The starting design is a 126-residue nanobody that sits against a mostly helical patch of a DUF4180 domain-containing protein from Ensifer. Every structure and binding outcome here is a computed prediction, with no experiment behind it.

Target: MEQLVEIGNTRVLRCADEGGLLRVAGDANDFLGDAWAHSADMLAIPVTRLGPDFLNLSTRVAGEVFQKFVNYRMKCAIVGDISGALESSKALGDFVRETNKGNALWFVHDFDALRLKLASAA

Starting nanobody: DVQLVESGGGLVQAGGSLRLSCAASGFTFSDYNMYWGRQAPGKGREWVSGIALIDGLTAYASSVKGRFTISRDNAKNTLYLQMNNLKPEDTALYYCVKAGGPGPSLRIPRDGLDYWGQGTQVTVSS

Here is the predicted structure of the unmutated complex.
Amino acid sequence: MEQLVEIGNTRVLRCADEGGLLRVAGDANDFLGDAWAHSADMLAIPVTRLGPDFLNLSTRVAGEVFQKFVNYRMKCAIVGDISGALESSKALGDFVRETNKGNALWFVHDFDALRLKLASAA
Amino acid sequence: DVQLVESGGGLVQAGGSLRLSCAASGFTFSDYNMYWGRQAPGKGREWVSGIALIDGLTAYASSVKGRFTISRDNAKNTLYLQMNNLKPEDTALYYCVKAGGPGPSLRIPRDGLDYWGQGTQVTVSS
């Protein structure tokens, strides 16, 4: 069940663990539409909602999805354990490390980690 | 001058369909998110649907999702709402709404921040 959660000054739409997957860039519209309907500033998307090729950076799926979020000024957190994908991809590790330094797109291991990251940034 | 002129309302039986139009002028239509809102008798205004300035992103209130379809034609400066499987609860004055500022930020419309037209009446009889 999706849930709007306010953390500091950020309205976070916590997406449900089950539902349509982010398989291609067009799937981002469903997530953005839900965020729009809730007036959310950030999407928290569980790893269970990611299509099988999402974390394979060579497919460009993640890049195209994230660019669409940026175009709408929608911040995003991917929530969950991606250690398996990190072990098989140095490029993903580099990307995660760099994007986590910013404020637009984060990879966090659970929702409590997201709460702490948003609370310390406020 | 911003002008939003709604049309296409009327009386329709439950289960029926209507298509609303909004002719927009006085601003660069393609630079703005656009919305439909409505107000039922004795109730406050509520948002119904929104459509982003480009790329076809849409959103719907839960009460109309799957039944209503918002669209826009930037060449004609026109916003549309296709309303299918209408219910008596959909009876309301329907407003075309222009976002108060340009750009892609996604929010639902609010009184005093956004521009609302005069509205077109939709009445759904059982």

Numbering is sequential along each chain and follows no antibody scheme. The binder's Tyr35 in CDR1, Ala52, Leu57 and Ala59 in CDR2, and Leu106 in CDR3 surround the target's Trp36, and several also reach its Tyr72. The binder's Asp55 and framework Lys65 form salt bridges with the target's Lys68 and Asp34, respectively. Each variant is built on, and compared with, the best design so far, which we call the template.

We begin with I54L in CDR2, where Ile54 makes a backbone hydrogen bond to the target's Tyr72. For this variant, we'd expect stronger binding than the template's. Leucine keeps the bond and also packs against the target's Asn71 and Tyr72, probably because branching farther from the backbone suits this surface. I54L enters the template.

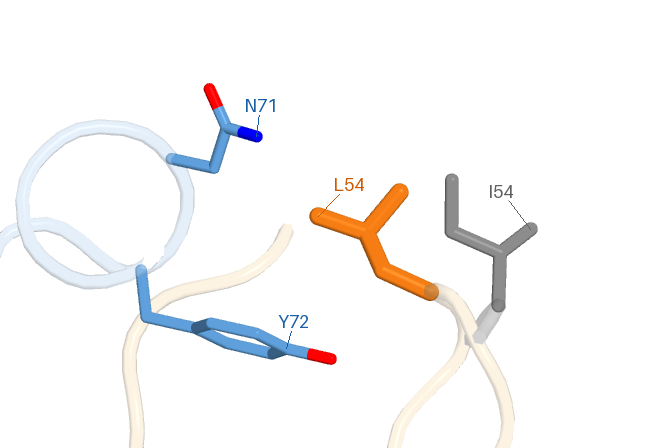
I54L beside the target's Asn71 and Tyr72, with the old side chain gray, the new one orange and target residues blue. Dashes in these pictures mark polar contacts in a single prediction; the description keeps to bonds found in a majority of the models.

In N33M/A59M, the binder's Asn33 only grazes the target's Trp36, while Ala59 rests on Gly33 and Trp36. The prediction is much worse binding, so we drop the variant. Met33 reaches the target's Tyr72 and Met59 keeps alanine's partners, but the binder's Trp47, Ala52 and Leu54 each lose a contact. The added bulk may crowd the interface, though neither replacement can be singled out.

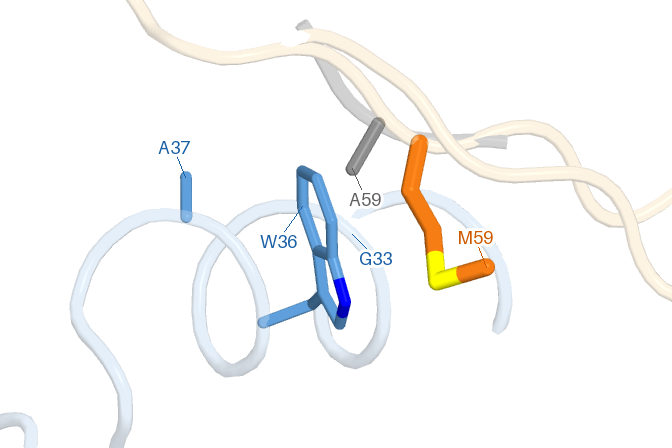
A59M with the target's Gly33, Trp36 and Ala37.

L54I/S105Y reverts Leu54, which lies against the target's Asn71 and Tyr72, and replaces CDR3's Ser105, which in this template brushes Tyr72 and Arg73. The model suggests lower affinity than before. Tyr105 packs on Arg73, but Ile54 gives up Asn71. Undoing the earlier gain could be explanation enough, so we learn little about the tyrosine.

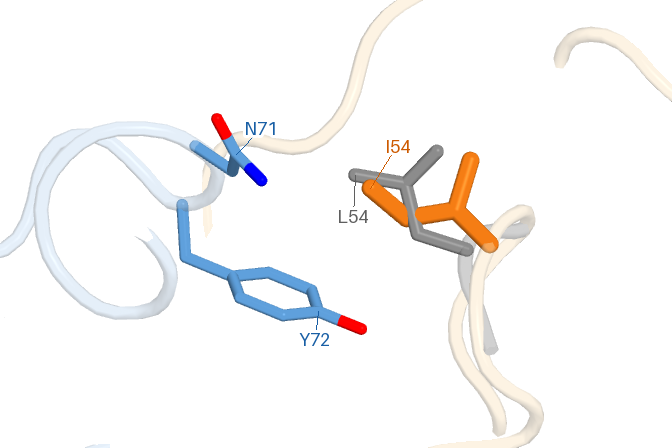
L54I with the target's Asn71 and Tyr72.

T58Q/L106F changes Thr58, in faint contact with the target's Gly33 and Trp36, and Leu106, packed against Trp36 and Tyr72. Together they yield a far looser binder in the model. Gln58 hardly meets the target, while Phe106 extends to its Leu32 and Met74. These contacts do not explain the loss.

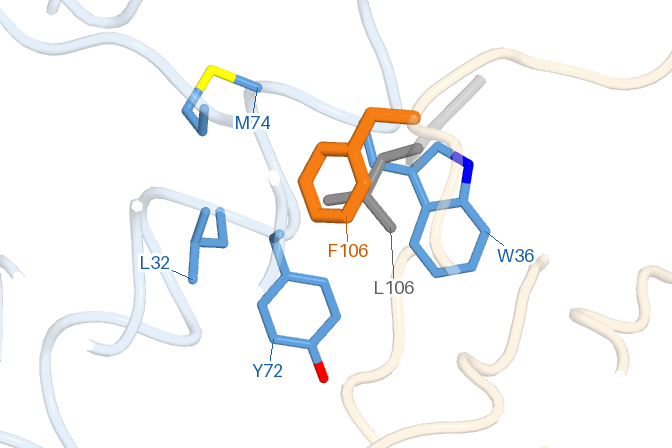
L106F with the target's Leu32, Trp36, Tyr72 and Met74.

N33Y replaces only the CDR1 asparagine that skims the target's Trp36. The predicted strength of binding shrinks. Tyr33 packs on Trp36, but the binder's Tyr35 and Ala59 lose their hold on it, and new contacts elsewhere do not compensate. A large residue here seems to unsettle its neighbors, as methionine may have done.

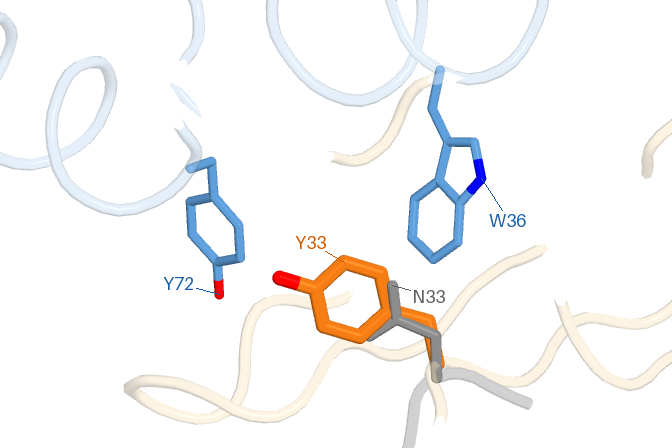
N33Y with the target's Trp36 and Tyr72.

In Y35W/L57V, Tyr35 lies on the target's Trp36, and Leu57 spans its Asn29, Leu32, Trp36 and Tyr72. Computed binding is lower. Both new residues keep those partners; the binder's Asp55 gains a backbone hydrogen bond, and Leu54 loses the target's Asn71. Valine may underfill its site or tryptophan overfill its own.

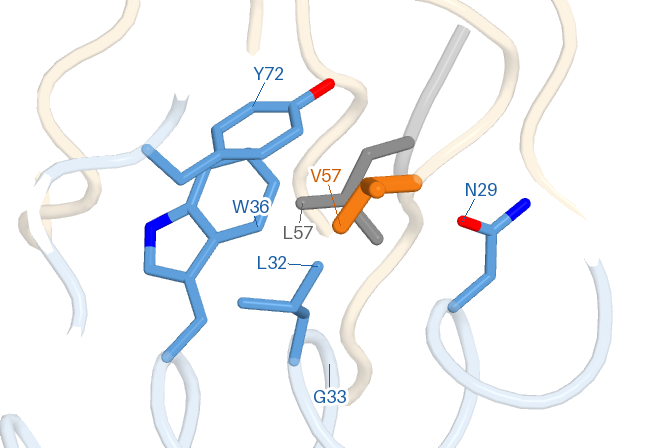
L57V with the target's Asn29, Leu32, Gly33, Trp36 and Tyr72.

L54Q/L57N puts amides in place of two CDR2 leucines, which both touch the target's Tyr72 and between them cover Asn29, Leu32, Trp36 and Asn71. We'd expect far weaker binding than the template's. The model finds no reliable placement, so there are no new contacts to read. Burying polar groups against this largely nonpolar surface is probably costly.

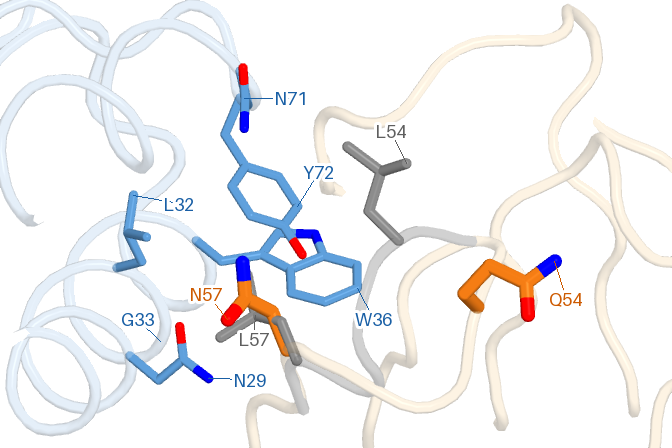
L54Q/L57N laid onto the template's pose, with the target's Asn29, Leu32, Gly33, Trp36, Asn71 and Tyr72.

I51Y/L106Y alters Ile51, at the fringe of the target's Trp36, and Leu106, which sits on Trp36 and Tyr72. The variant is predicted to bind worse and is set aside. The pose moves, Tyr51 makes no lasting contact, and Tyr106 retains only Tyr72. The binder's Tyr35 and Ala52 also leave Trp36, suggesting that one or both rings disturb the fit around it.

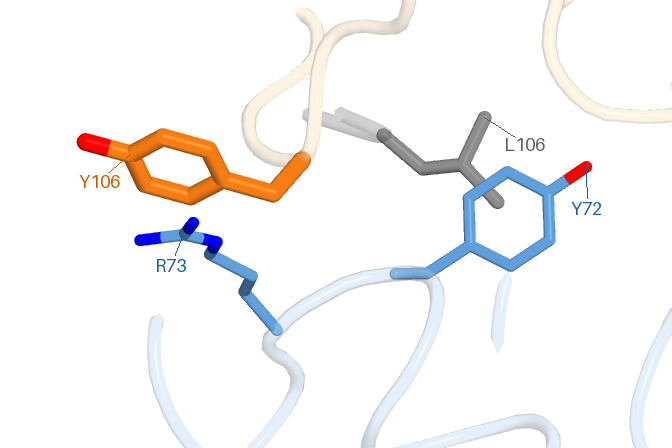
L106Y with the target's Tyr72 and Arg73, the old binder laid onto the new pose.

I51V/T58P changes two CDR2 residues that only brush the target, Ile51 at Trp36 and Thr58 at Gly33 and Trp36. The model puts affinity lower than before. In a shifted pose, Val51 has no stable partner and Pro58 makes a backbone hydrogen bond to the target's Asn29. The binder's Tyr35 and Ala52 again leave Trp36, and Leu54 loses its hydrogen bond. Residues with little contact may still shape the loop.

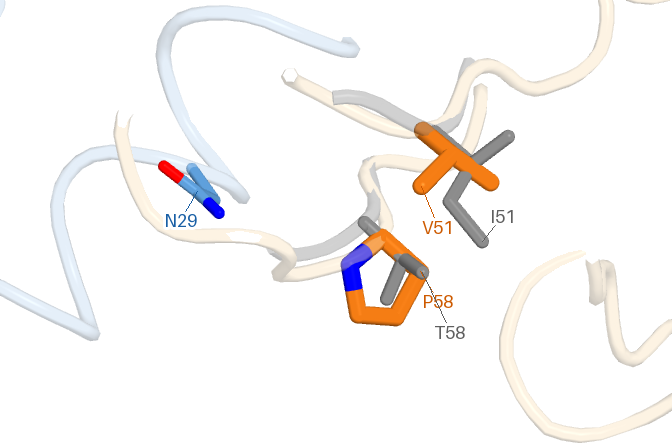
I51V/T58P with the target's Asn29, the old binder laid onto the new pose.

L106F on its own replaces the leucine lying on the target's Trp36 and Tyr72. It yields a looser binder in the prediction. Phenylalanine adds the target's Leu32, Ala35 and Met74, while the binder's Leu54 loses Asn71. More contacts need not mean a better fit, and leucine's shape probably suits this spot better. The larger loss with T58Q/L106F suggests that glutamine carried its own cost.

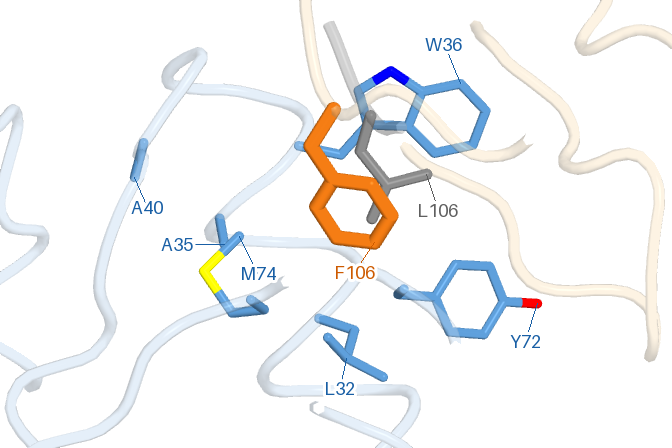
L106F with the target's Leu32, Ala35, Trp36, Ala40, Tyr72 and Met74.

L57S/A59L changes Leu57, with its broad footing on the target's Asn29, Leu32, Trp36 and Tyr72, and Ala59, over Gly33 and Trp36. The expected strength of binding shrinks sharply. No trustworthy pose emerges. Serine removes nonpolar surface at 57 and leucine adds bulk at 59, either of which could spoil the fit.

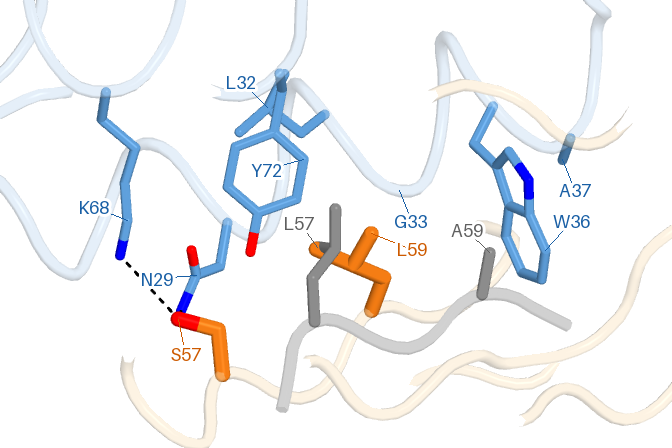
L57S/A59L with the target's Asn29, Leu32, Gly33, Trp36, Ala37, Lys68 and Tyr72.

In A52S/P104I, Ala52 contacts the target's Trp36 and Tyr72, and CDR3's Pro104 contacts Tyr72 and Arg73. Predicted binding is about steady. Both replacements keep their partners, and Ser52 adds a hydrogen bond to Tyr72, which may only repay the cost of taking its hydroxyl out of water. The template stays as it is.

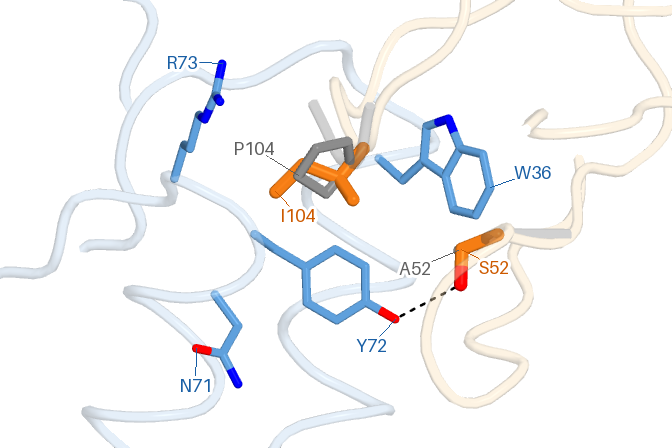
A52S/P104I with the target's Trp36, Asn71, Tyr72 and Arg73.

L106D puts a charge where leucine meets the target's Trp36 and Tyr72. We'd expect much weaker binding than the template's. Aspartate finds no consistent contact, the pose shifts, and the binder's Asp55 loses its salt bridge to the target's Lys68. A short carboxylate is probably a poor substitute for nonpolar packing against two rings.

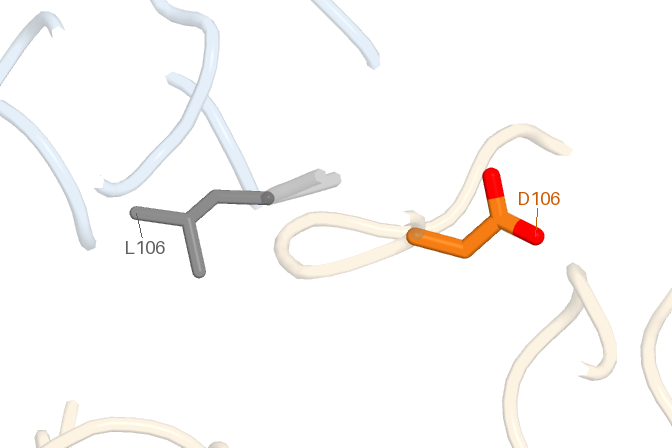
L106D, the old binder laid onto the new pose, with no target residue near enough to draw.

L57I/S105I replaces Leu57, on the target's Asn29, Leu32, Trp36 and Tyr72, and Ser105, just touching Tyr72 and Arg73. This variant is predicted to bind better, and it becomes the template. Ile57 keeps leucine's partners, and Ile105 packs on Arg73. The binder's Asp55 gains a backbone hydrogen bond to Asn29 and Ala59 reaches Ala37, although Ala52 and Leu54 lose packing. The gain could come from covering arginine's aliphatic stem, from reseating CDR2, or from both.

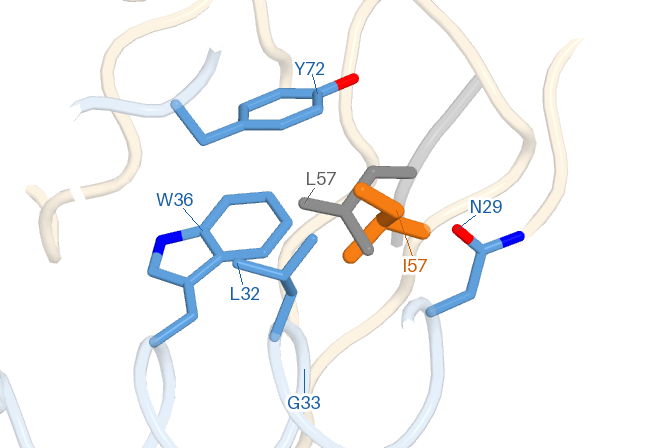
L57I with the target's Asn29, Leu32, Gly33, Trp36 and Tyr72.

L106W/I108L changes Leu106, against the target's Trp36 and Tyr72, and Ile108, which now only skims Trp36 and Ser39. The model suggests that affinity falls. Leu108 packs on the target's Trp36, but Trp106 makes only glancing contacts and Ile105 loses Arg73. As with the other aromatics at 106, the ring may fit poorly, though the pair leaves that uncertain.

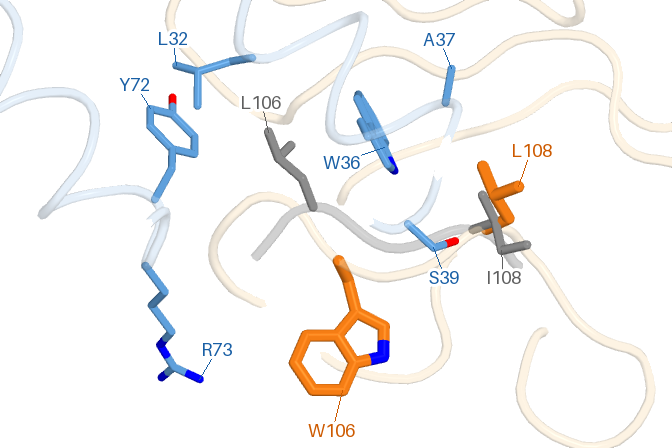
L106W/I108L with the target's Leu32, Trp36, Ala37, Ser39, Tyr72 and Arg73.

A59G/I108K replaces Ala59, now on the target's Gly33, Trp36 and Ala37, and the same lightly engaged Ile108. It yields a tighter binder in the model, and both replacements are kept. Gly59 scarcely touches the target, while the binder's Trp47 gains Trp36. Lys108 packs on the target's Ala37 and hydrogen-bonds to its backbone. Extra room at 59 and the new polar contact are both plausible causes.

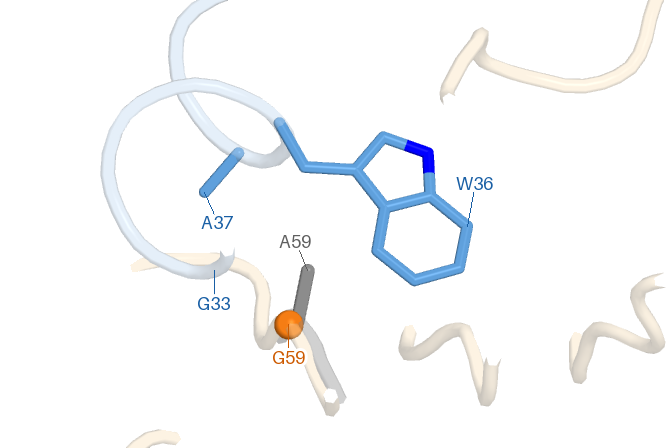
A59G with the target's Gly33, Trp36 and Ala37.

The best design overall is I54L/L57I/A59G/S105I/I108K. Its interface is modelled with confidence, and its predicted binding is far better than the starting design's.

Final nanobody: DVQLVESGGGLVQAGGSLRLSCAASGFTFSDYNMYWGRQAPGKGREWVSGIALLDGITGYASSVKGRFTISRDNAKNTLYLQMNNLKPEDTALYYCVKAGGPGPILRKPRDGLDYWGQGTQVTVSS

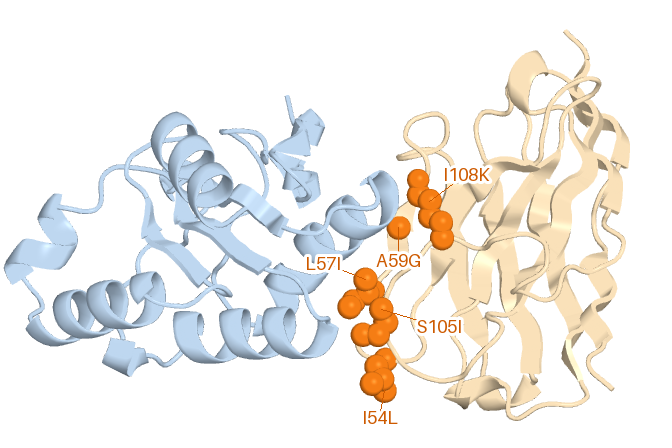
The final complex, with the target pale blue, the binder pale orange and side chains that differ from the start as orange spheres.

For this target, the predictions favor close nonpolar packing around its Trp36 and Tyr72. The binder's Ile57 and Leu106 touch both rings, and its Tyr35 and Trp47 add cover on Trp36. Medium-sized aliphatic side chains look best at 57 and 106. Leucine is favored over isoleucine at 54, although its early packing does not persist.

Around that core, the best design has a minimal residue at 59, isoleucine at 105 against the target's Arg73, and lysine at 108 reaching the backbone of Ala37, though each arrived as half of a pair. It also has polar links from the binder's Asp55 to the target's Asn29 and Tyr72, from Lys65 to Asp34, and from Arg107 to Trp36.

The predictions argue most directly against phenylalanine or aspartate at 106 and tyrosine at 33. Paired replacements also caution against other aromatics at 106, polar residues at 54 and 57, bulk at 59, and disturbing Ile51 or Thr58.